User: The target is a bacterial STAS domain-containing protein.

Target sequence: MNYSYEAAGGSLLFRISGDLTMFNVSRLVEGITRAWGENSARQVVLYGDDVSLIDSAAFGMLIKAHAGLLEDGGRICFIGLRPHILSALQQLHLDETLRVYDSLAEASEDSLPLRPLNGGRGQRAIEL

Starting minibinder: MSEEERAFKKLKKKVEKELGRTDSSFSSEEEELLKKVVRIYLENPDNPFGVFFRMDGKFFEVRP

This is the structural model for those sequences.
């Protein structure tokens, strides 16, 4: 998995290629956290067109990173996901949490309220 | 009863409690979502982050 980013118009634009898995997603999240701390941005945008796979662990870590950014008034979103990855996100009903857009203009114009994931209360954590 | 069936019944009961429902009234679509969550959970035992899903406007984490 490889990534690069640039800051543009209040967004941090990450271009990612390869697979996002439990073995490598931490490196991306560390890069996101570092870029967020070094820039004045309102959102992190992930270009996912060249990502072949996102496993459940990678989704989980991206969601935790997103929750962290929400506390700072930011968010993580996607521009472009391959159909099978988008389907996996939608099947878990997570596409309203990690929003997916067709363009940066669409991402920048979205006026949906950004809130803590569970209204400031603890997670609805379940142990099986 | 299979491991999958036991985990599904346990997940369903815990989600019911968190949603504040007094009856086990899940739609077929909601049951299929919970079954999918269980399969992902059991098929990925090394996942340190858990399995996330959304139901009834609420956000859930099944911990590893």
């Amino acid at each position: 998995m490889n990534y690069s980013y640039e800051a543009a118009g209040g967004s941090l634009l990450f271009r990612i290629s390869g697979d996002l898995t439990m073995f490598n997603v931490s490196r991306l999240v560390e890069g996101i956290t570092r870029a967020w701390g070094e820039n004045s941005a309102r959102q992190v945008v992930l270009y996912g067109d060249d990502v072949s796979l996102i496993d459940s662990a990678a989704f989980g870590m991206l969601i935790k990173a997103h929750a962290g950014l929400l506390e700072d008034g930011g968010r993580i979103c996607f521009i472009g996901l391959r159909p099978h990855i988008l389907s996996a996100l939608q099947q878990l009903h997570l596409d309203e949490t990690l929003r997916v857009y067709d363009s940066l203009a669409e991402a920048s114009e979205d006026s949906l309220p950004l809130r803590p994931l569970n209204g400031g209360r603890g997670q609805r954590a379940i142990e099986l | 009863m299979s491991e999958e069936e036991r985990a599904f019944k346990k997940l369903k009961k815990k989600v019911e409690k968190e949603l504040g429902r007094t009856d086990s009234s899940f739609s077929s679509e909601e049951e299929e979502l919970l079954k999918k969550v269980v399969r992902i959970y059991l098929e990925n035992p090394d996942n340190p982050f858990g399995v996330f899903f959304r139901m009834d406007g609420k956000f859930f984490e099944v911990r590893p």

Reply: Every structure and every effect on binding described here comes from computation, not experiment.

User: The first candidate is F60M, in the binder's second strand, where F60 rests against the target's R124. True or false: the swap changes predicted binding very little.

Reply: False; predicted binding deteriorates, and the starting design remains the running best. The model cannot place this variant reliably. A flat aromatic ring may suit arginine better than flexible methionine does.

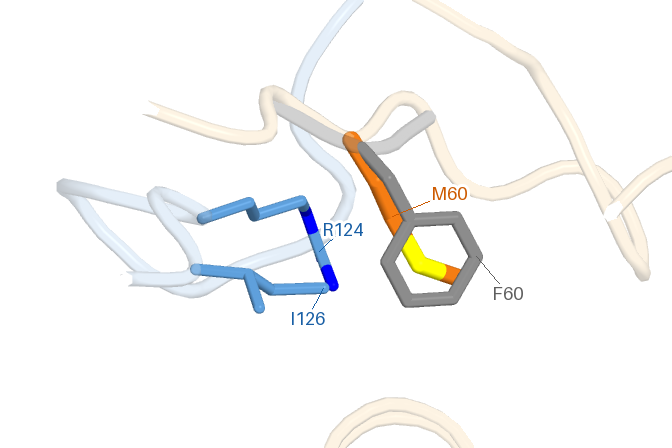
F60M beside the target's R124 and I126, with the old side chain gray, the new one orange and target residues blue. Dashes in these pictures mark polar contacts in a single prediction; the text goes by what most predictions agree on, which may be fewer bonds.

User: F52, in the binder's first strand, contacts the target's G60, I63, K64 and L94. Does F52L tighten or loosen the modelled complex?

Reply: It loosens it greatly, leaving no dependable binding position. Leucine is hydrophobic too, but is probably too small to fill the space over the target's G60, which has no side chain.

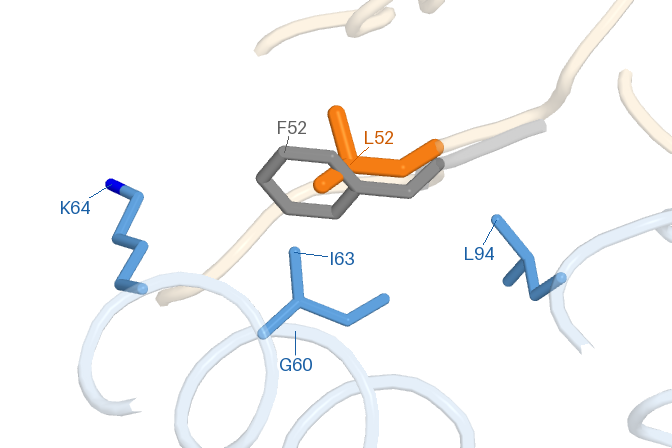
F52L laid onto the earlier design's pose, with target residues G60, I63, K64 and L94.

User: The binder's loop residue D46 only grazes the target's M22. How would D46L change the interaction?

Reply: It would strengthen it, by prediction, so this candidate becomes the running best. L46 packs against M22, although the binder's N47 loses its hydrogen bond to the target's S56. A nonpolar side chain is likely a better neighbor for methionine than a charged one.

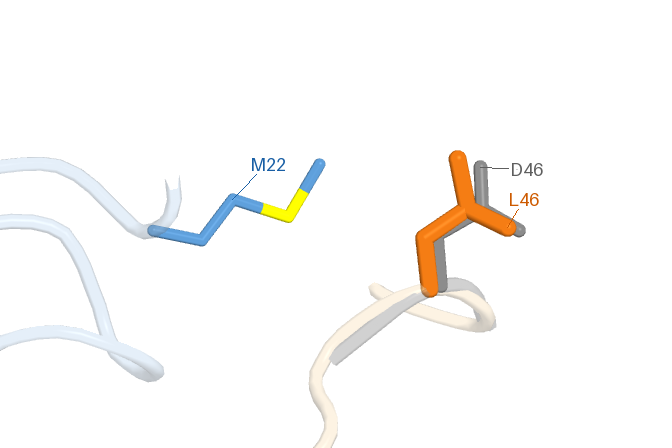
D46L next to the target's M22.

User: I40, in the binder's second helix, leans on the target's L92. With I40T, does the binder become less sticky?

Reply: Yes, far less sticky in the prediction, with no clear placement on the target. Threonine is smaller and carries a hydroxyl, so it presumably covers the greasy L92 poorly.

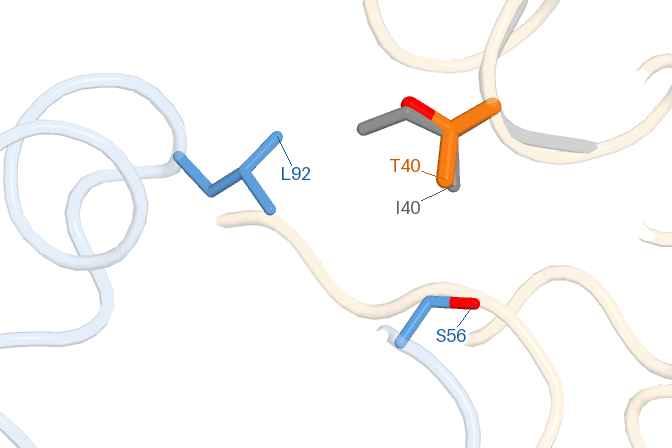
I40T overlaid on the earlier design's pose, with the target's S56 and L92.

User: The binder's loop residue F49 lies on the target's A57, G60 and M61. Where does F49M land relative to the running best?

Reply: Below it in predicted binding. M49 keeps A57 and M61 and reaches K64, but leaves G60. The binder's N47 regains its hydrogen bond and its F60 meets the target's I126, while L46 comes off M22 and R63 loses its packing and salt bridge with the target's E127. The ring probably fits this flat stretch of helix better.

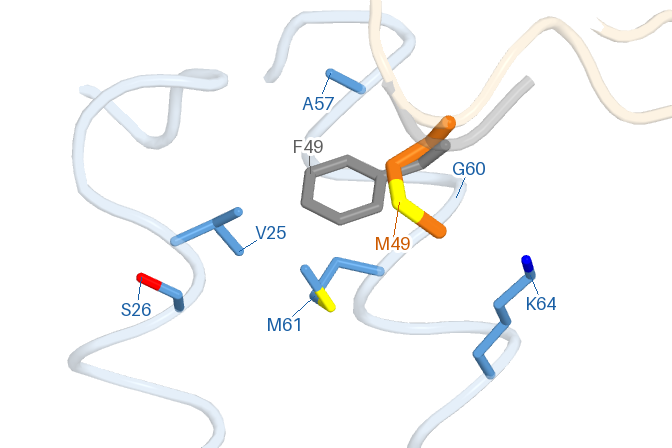
F49M with target residues V25, S26, A57, G60, M61 and K64.

User: K10, in the binder's first helix, touches the target's L128. What would you expect K10M to do to binding strength?

Reply: Probably weaken it sharply, and the model finds no convincing arrangement. Methionine is similar in length but neutral, which suggests that charge matters. L128 ends the target chain, so its terminal carboxylate and the acidic E127 could both favor lysine.

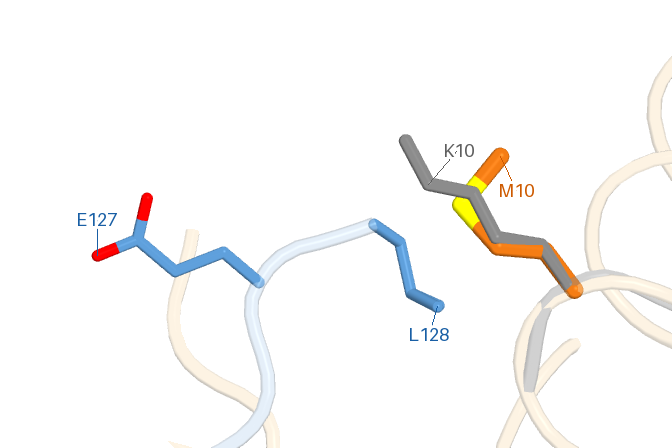
K10M superimposed on the earlier design's pose, near the target's E127 and L128.

User: F59, in the binder's second strand, packs against the target's I63, L94 and L117. True or false: F59L changes predicted binding very little.

Reply: False; predicted binding improves greatly, and this is the new running best, with D46L retained. L59 packs against the target's Q123 and forms a backbone hydrogen bond with R124. The binder's F60 gains contact with I126, and its K14 hydrogen-bonds to the backbone of E127. The smaller side chain may let the target's tail lie closer along the binder's strand.

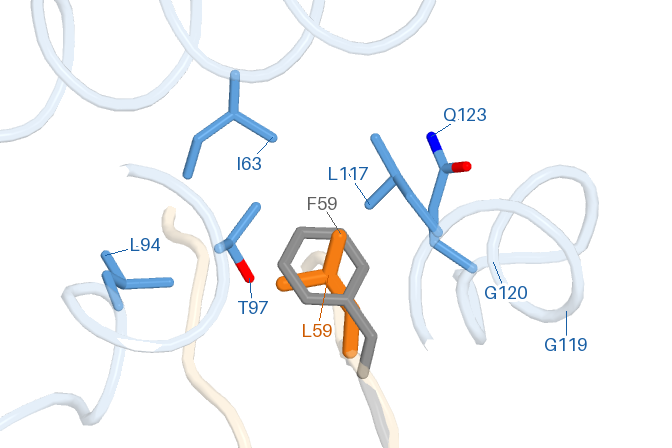
F59L among target residues I63, L94, T97, L117, G119, G120 and Q123.

User: On that strand, E61 makes a salt bridge with the target's K64 and backbone hydrogen bonds with R124 and I126. Does E61G tighten or loosen the modelled complex?

Reply: It loosens it severely, and the binder's position becomes uncertain. Glycine cannot make the salt bridge, and its flexibility probably unsettles the strand pairing too. This swap cannot separate the two effects.

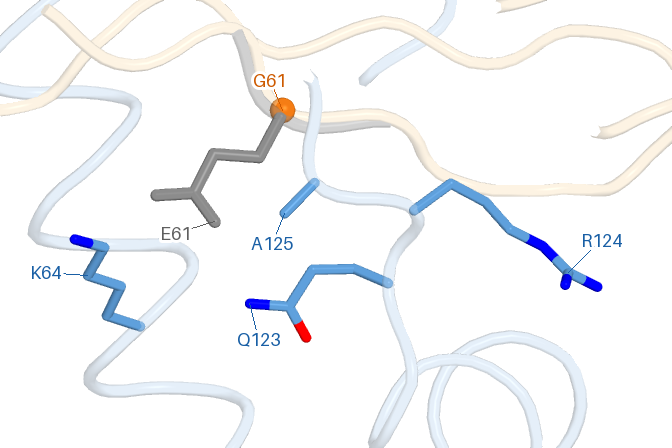
E61G laid onto the earlier design's pose, with the target's K64, Q123, R124 and A125.

User: The binder's loop residue N47 sits against the target's A57. How would N47L change the interaction?

Reply: It would weaken it greatly, according to the model. L47 still touches A57, and the binder's R54 gains a backbone hydrogen bond to the target's H93. However, the binder's E18, L46 and F49 lose contact with the target's R124, M22 and V25, respectively. Asparagine may help shape the loop in a way leucine cannot.

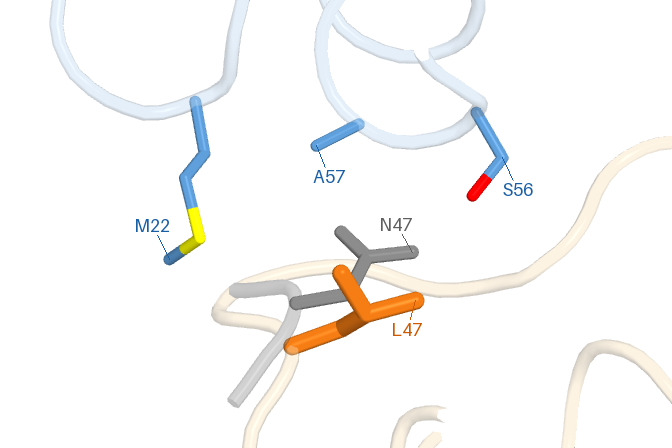
N47L with the target's M22, S56 and A57.

User: Next door, P48 packs against the target's M22. With P48H, does the binder become less sticky?

Reply: Yes, it is predicted to be less sticky. H48 has no lasting contact with the target. The binder's Y41 and R63 gain hydrogen bonds to the backbone of L128, but F49 leaves V25 and R63 stops packing on E127. Proline likely supplies both a nonpolar surface and loop stiffness.

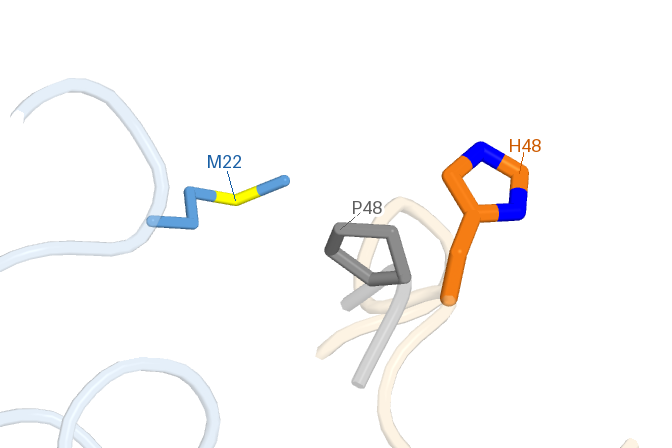
P48H beside the target's M22.

User: Back at the binder's K10, which touches the target's L128, where does K10E land relative to the running best?

Reply: Far below it in predicted binding, with no trustworthy placement. Glutamate could be repelled by the target's acidic end, though repulsion alone cannot explain why neutral methionine also fares badly.

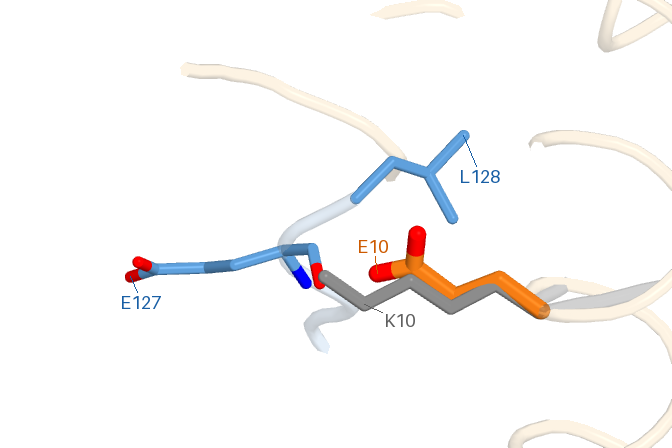
K10E overlaid on the earlier design's pose, with the target's E127 and L128.

User: What would you expect K10Y, at that same contact with L128, to do to binding strength?

Reply: Probably weaken it a great deal. Again the model cannot settle on a bound arrangement. A large ring apparently does not replace lysine's slender chain and positive tip.

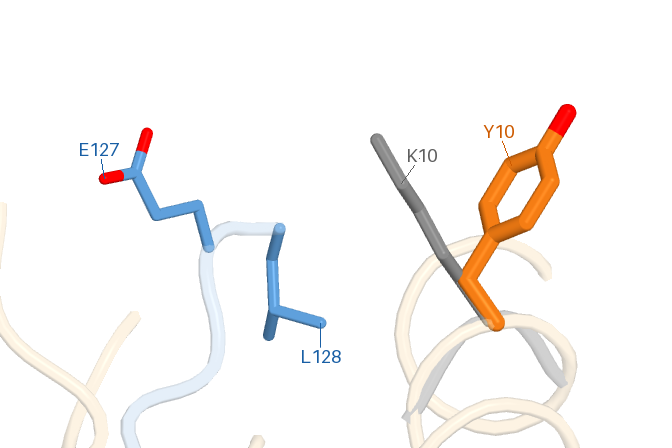
K10Y superimposed on the earlier design's pose, near the target's E127 and L128.

User: K58, in the binder's second strand, packs against the target's R124, which carries the same charge. True or false: K58V changes predicted binding very little.

Reply: False; predicted binding improves, so K58V joins D46L and F59L in the running best. V58 packs against both R121 and R124 of the target. The binder's D56 gains a backbone hydrogen bond to R121, and L59 gains one to G122. Removing the repulsion probably lets more of the tail dock, and valine also suits strands.

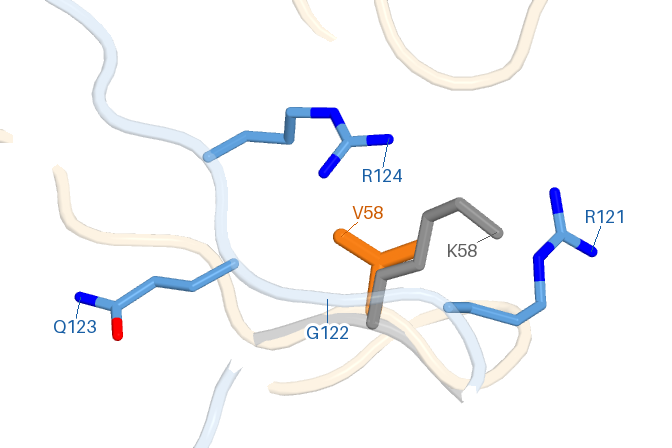
K58V with target residues R121, G122, Q123 and R124.

User: The binder's P48 still rests on the target's M22. Does P48G tighten or loosen the modelled complex?

Reply: It loosens it. G48 makes no steady contact, and the binder's N47 shifts from the target's A57 to M22. Meanwhile L46 loses M22 and F49 loses G60. As with histidine, the loop seems to miss proline's packing and rigidity.

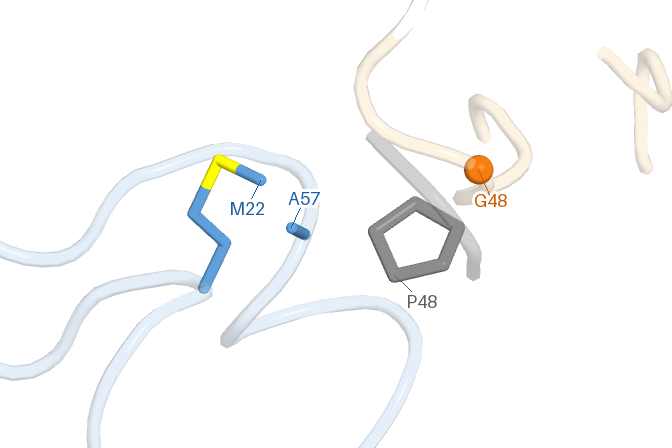
P48G near the target's M22 and A57.

User: In the running best, the binder's N47 contacts the target's A57. How would N47S change the interaction?

Reply: The prediction is that it would weaken it. S47 merely brushes the target's M22. The binder's F49 gains M22 but loses G60, and L46 comes off M22. Both leucine and serine disturb the neighboring contacts, which suggests that asparagine's particular shape matters beyond simple polarity.

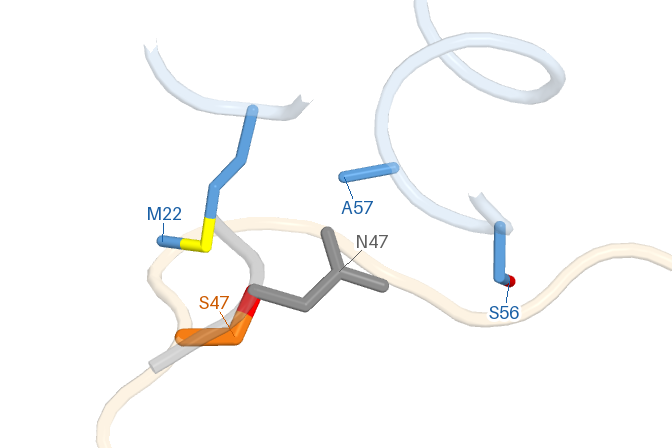
N47S with the target's M22, S56 and A57.

User: With K58V now in place, the binder's K10 still touches the target's L128. Does K10Y make this version less sticky?

Reply: Yes, less sticky in the model, though the drop is smaller than before. Y10 packs on L128, and the binder's Y41 gains a hydrogen bond to that residue's backbone. But the binder's L11 loses L128, and K14 loses both its packing and its hydrogen bond with E127. Tyrosine seems to shift the target's tip away from the first helix.

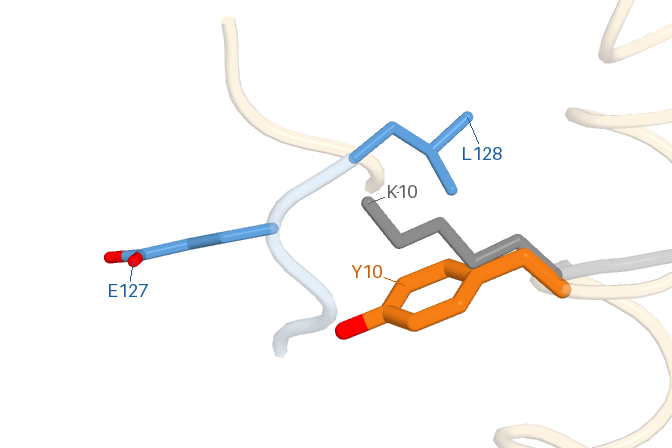
K10Y beside the target's E127 and L128.

User: Which design is best overall?

Reply: The one carrying D46L, K58V and F59L. It is predicted to bind far better than the starting design, and its interface is modelled with confidence.

Final sequence: MSEEERAFKKLKKKVEKELGRTDSSFSSEEEELLKKVVRIYLENPLNPFGVFFRMDGVLFEVRP

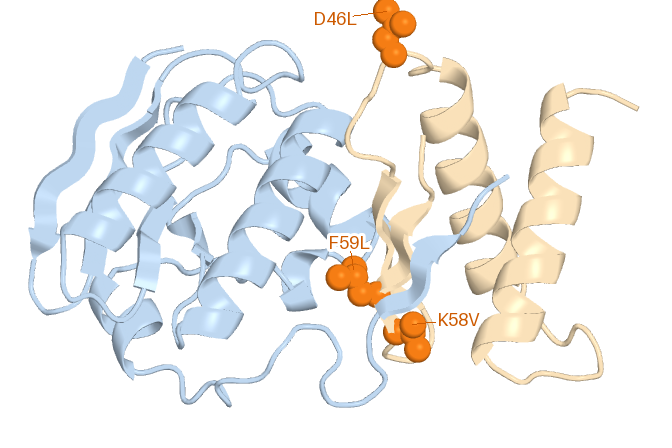
The whole final complex, with the target pale blue, the binder pale orange and the side chains that differ from the start as orange spheres.

User: What does this target want from a binder?

Reply: The predictions favor a strand that pairs with the target's tail, backbone to backbone, between G122 and I126. Along that binder strand they favor uncharged valine at 58 near the target's arginines, leucine over phenylalanine at 59, an aromatic ring at 60, and glutamate at 61 facing the target's K64. Lysine is preferred at binder position 10, by the end of the target chain.

On the target's helices, the model favors the binder's F49 and F52 around G60, and hydrophobic I40 against L92. In the binder's loop, it prefers L46 and P48 against the target's M22, with N47 between them.

The predictions argue against shrinking or adding polarity to the anchors at 40 and 52, trading the rings at 49 and 60 for methionine, putting glycine in the pairing strand, placing positive charge at 58, and replacing K10, N47 or P48 with any of the residues tried.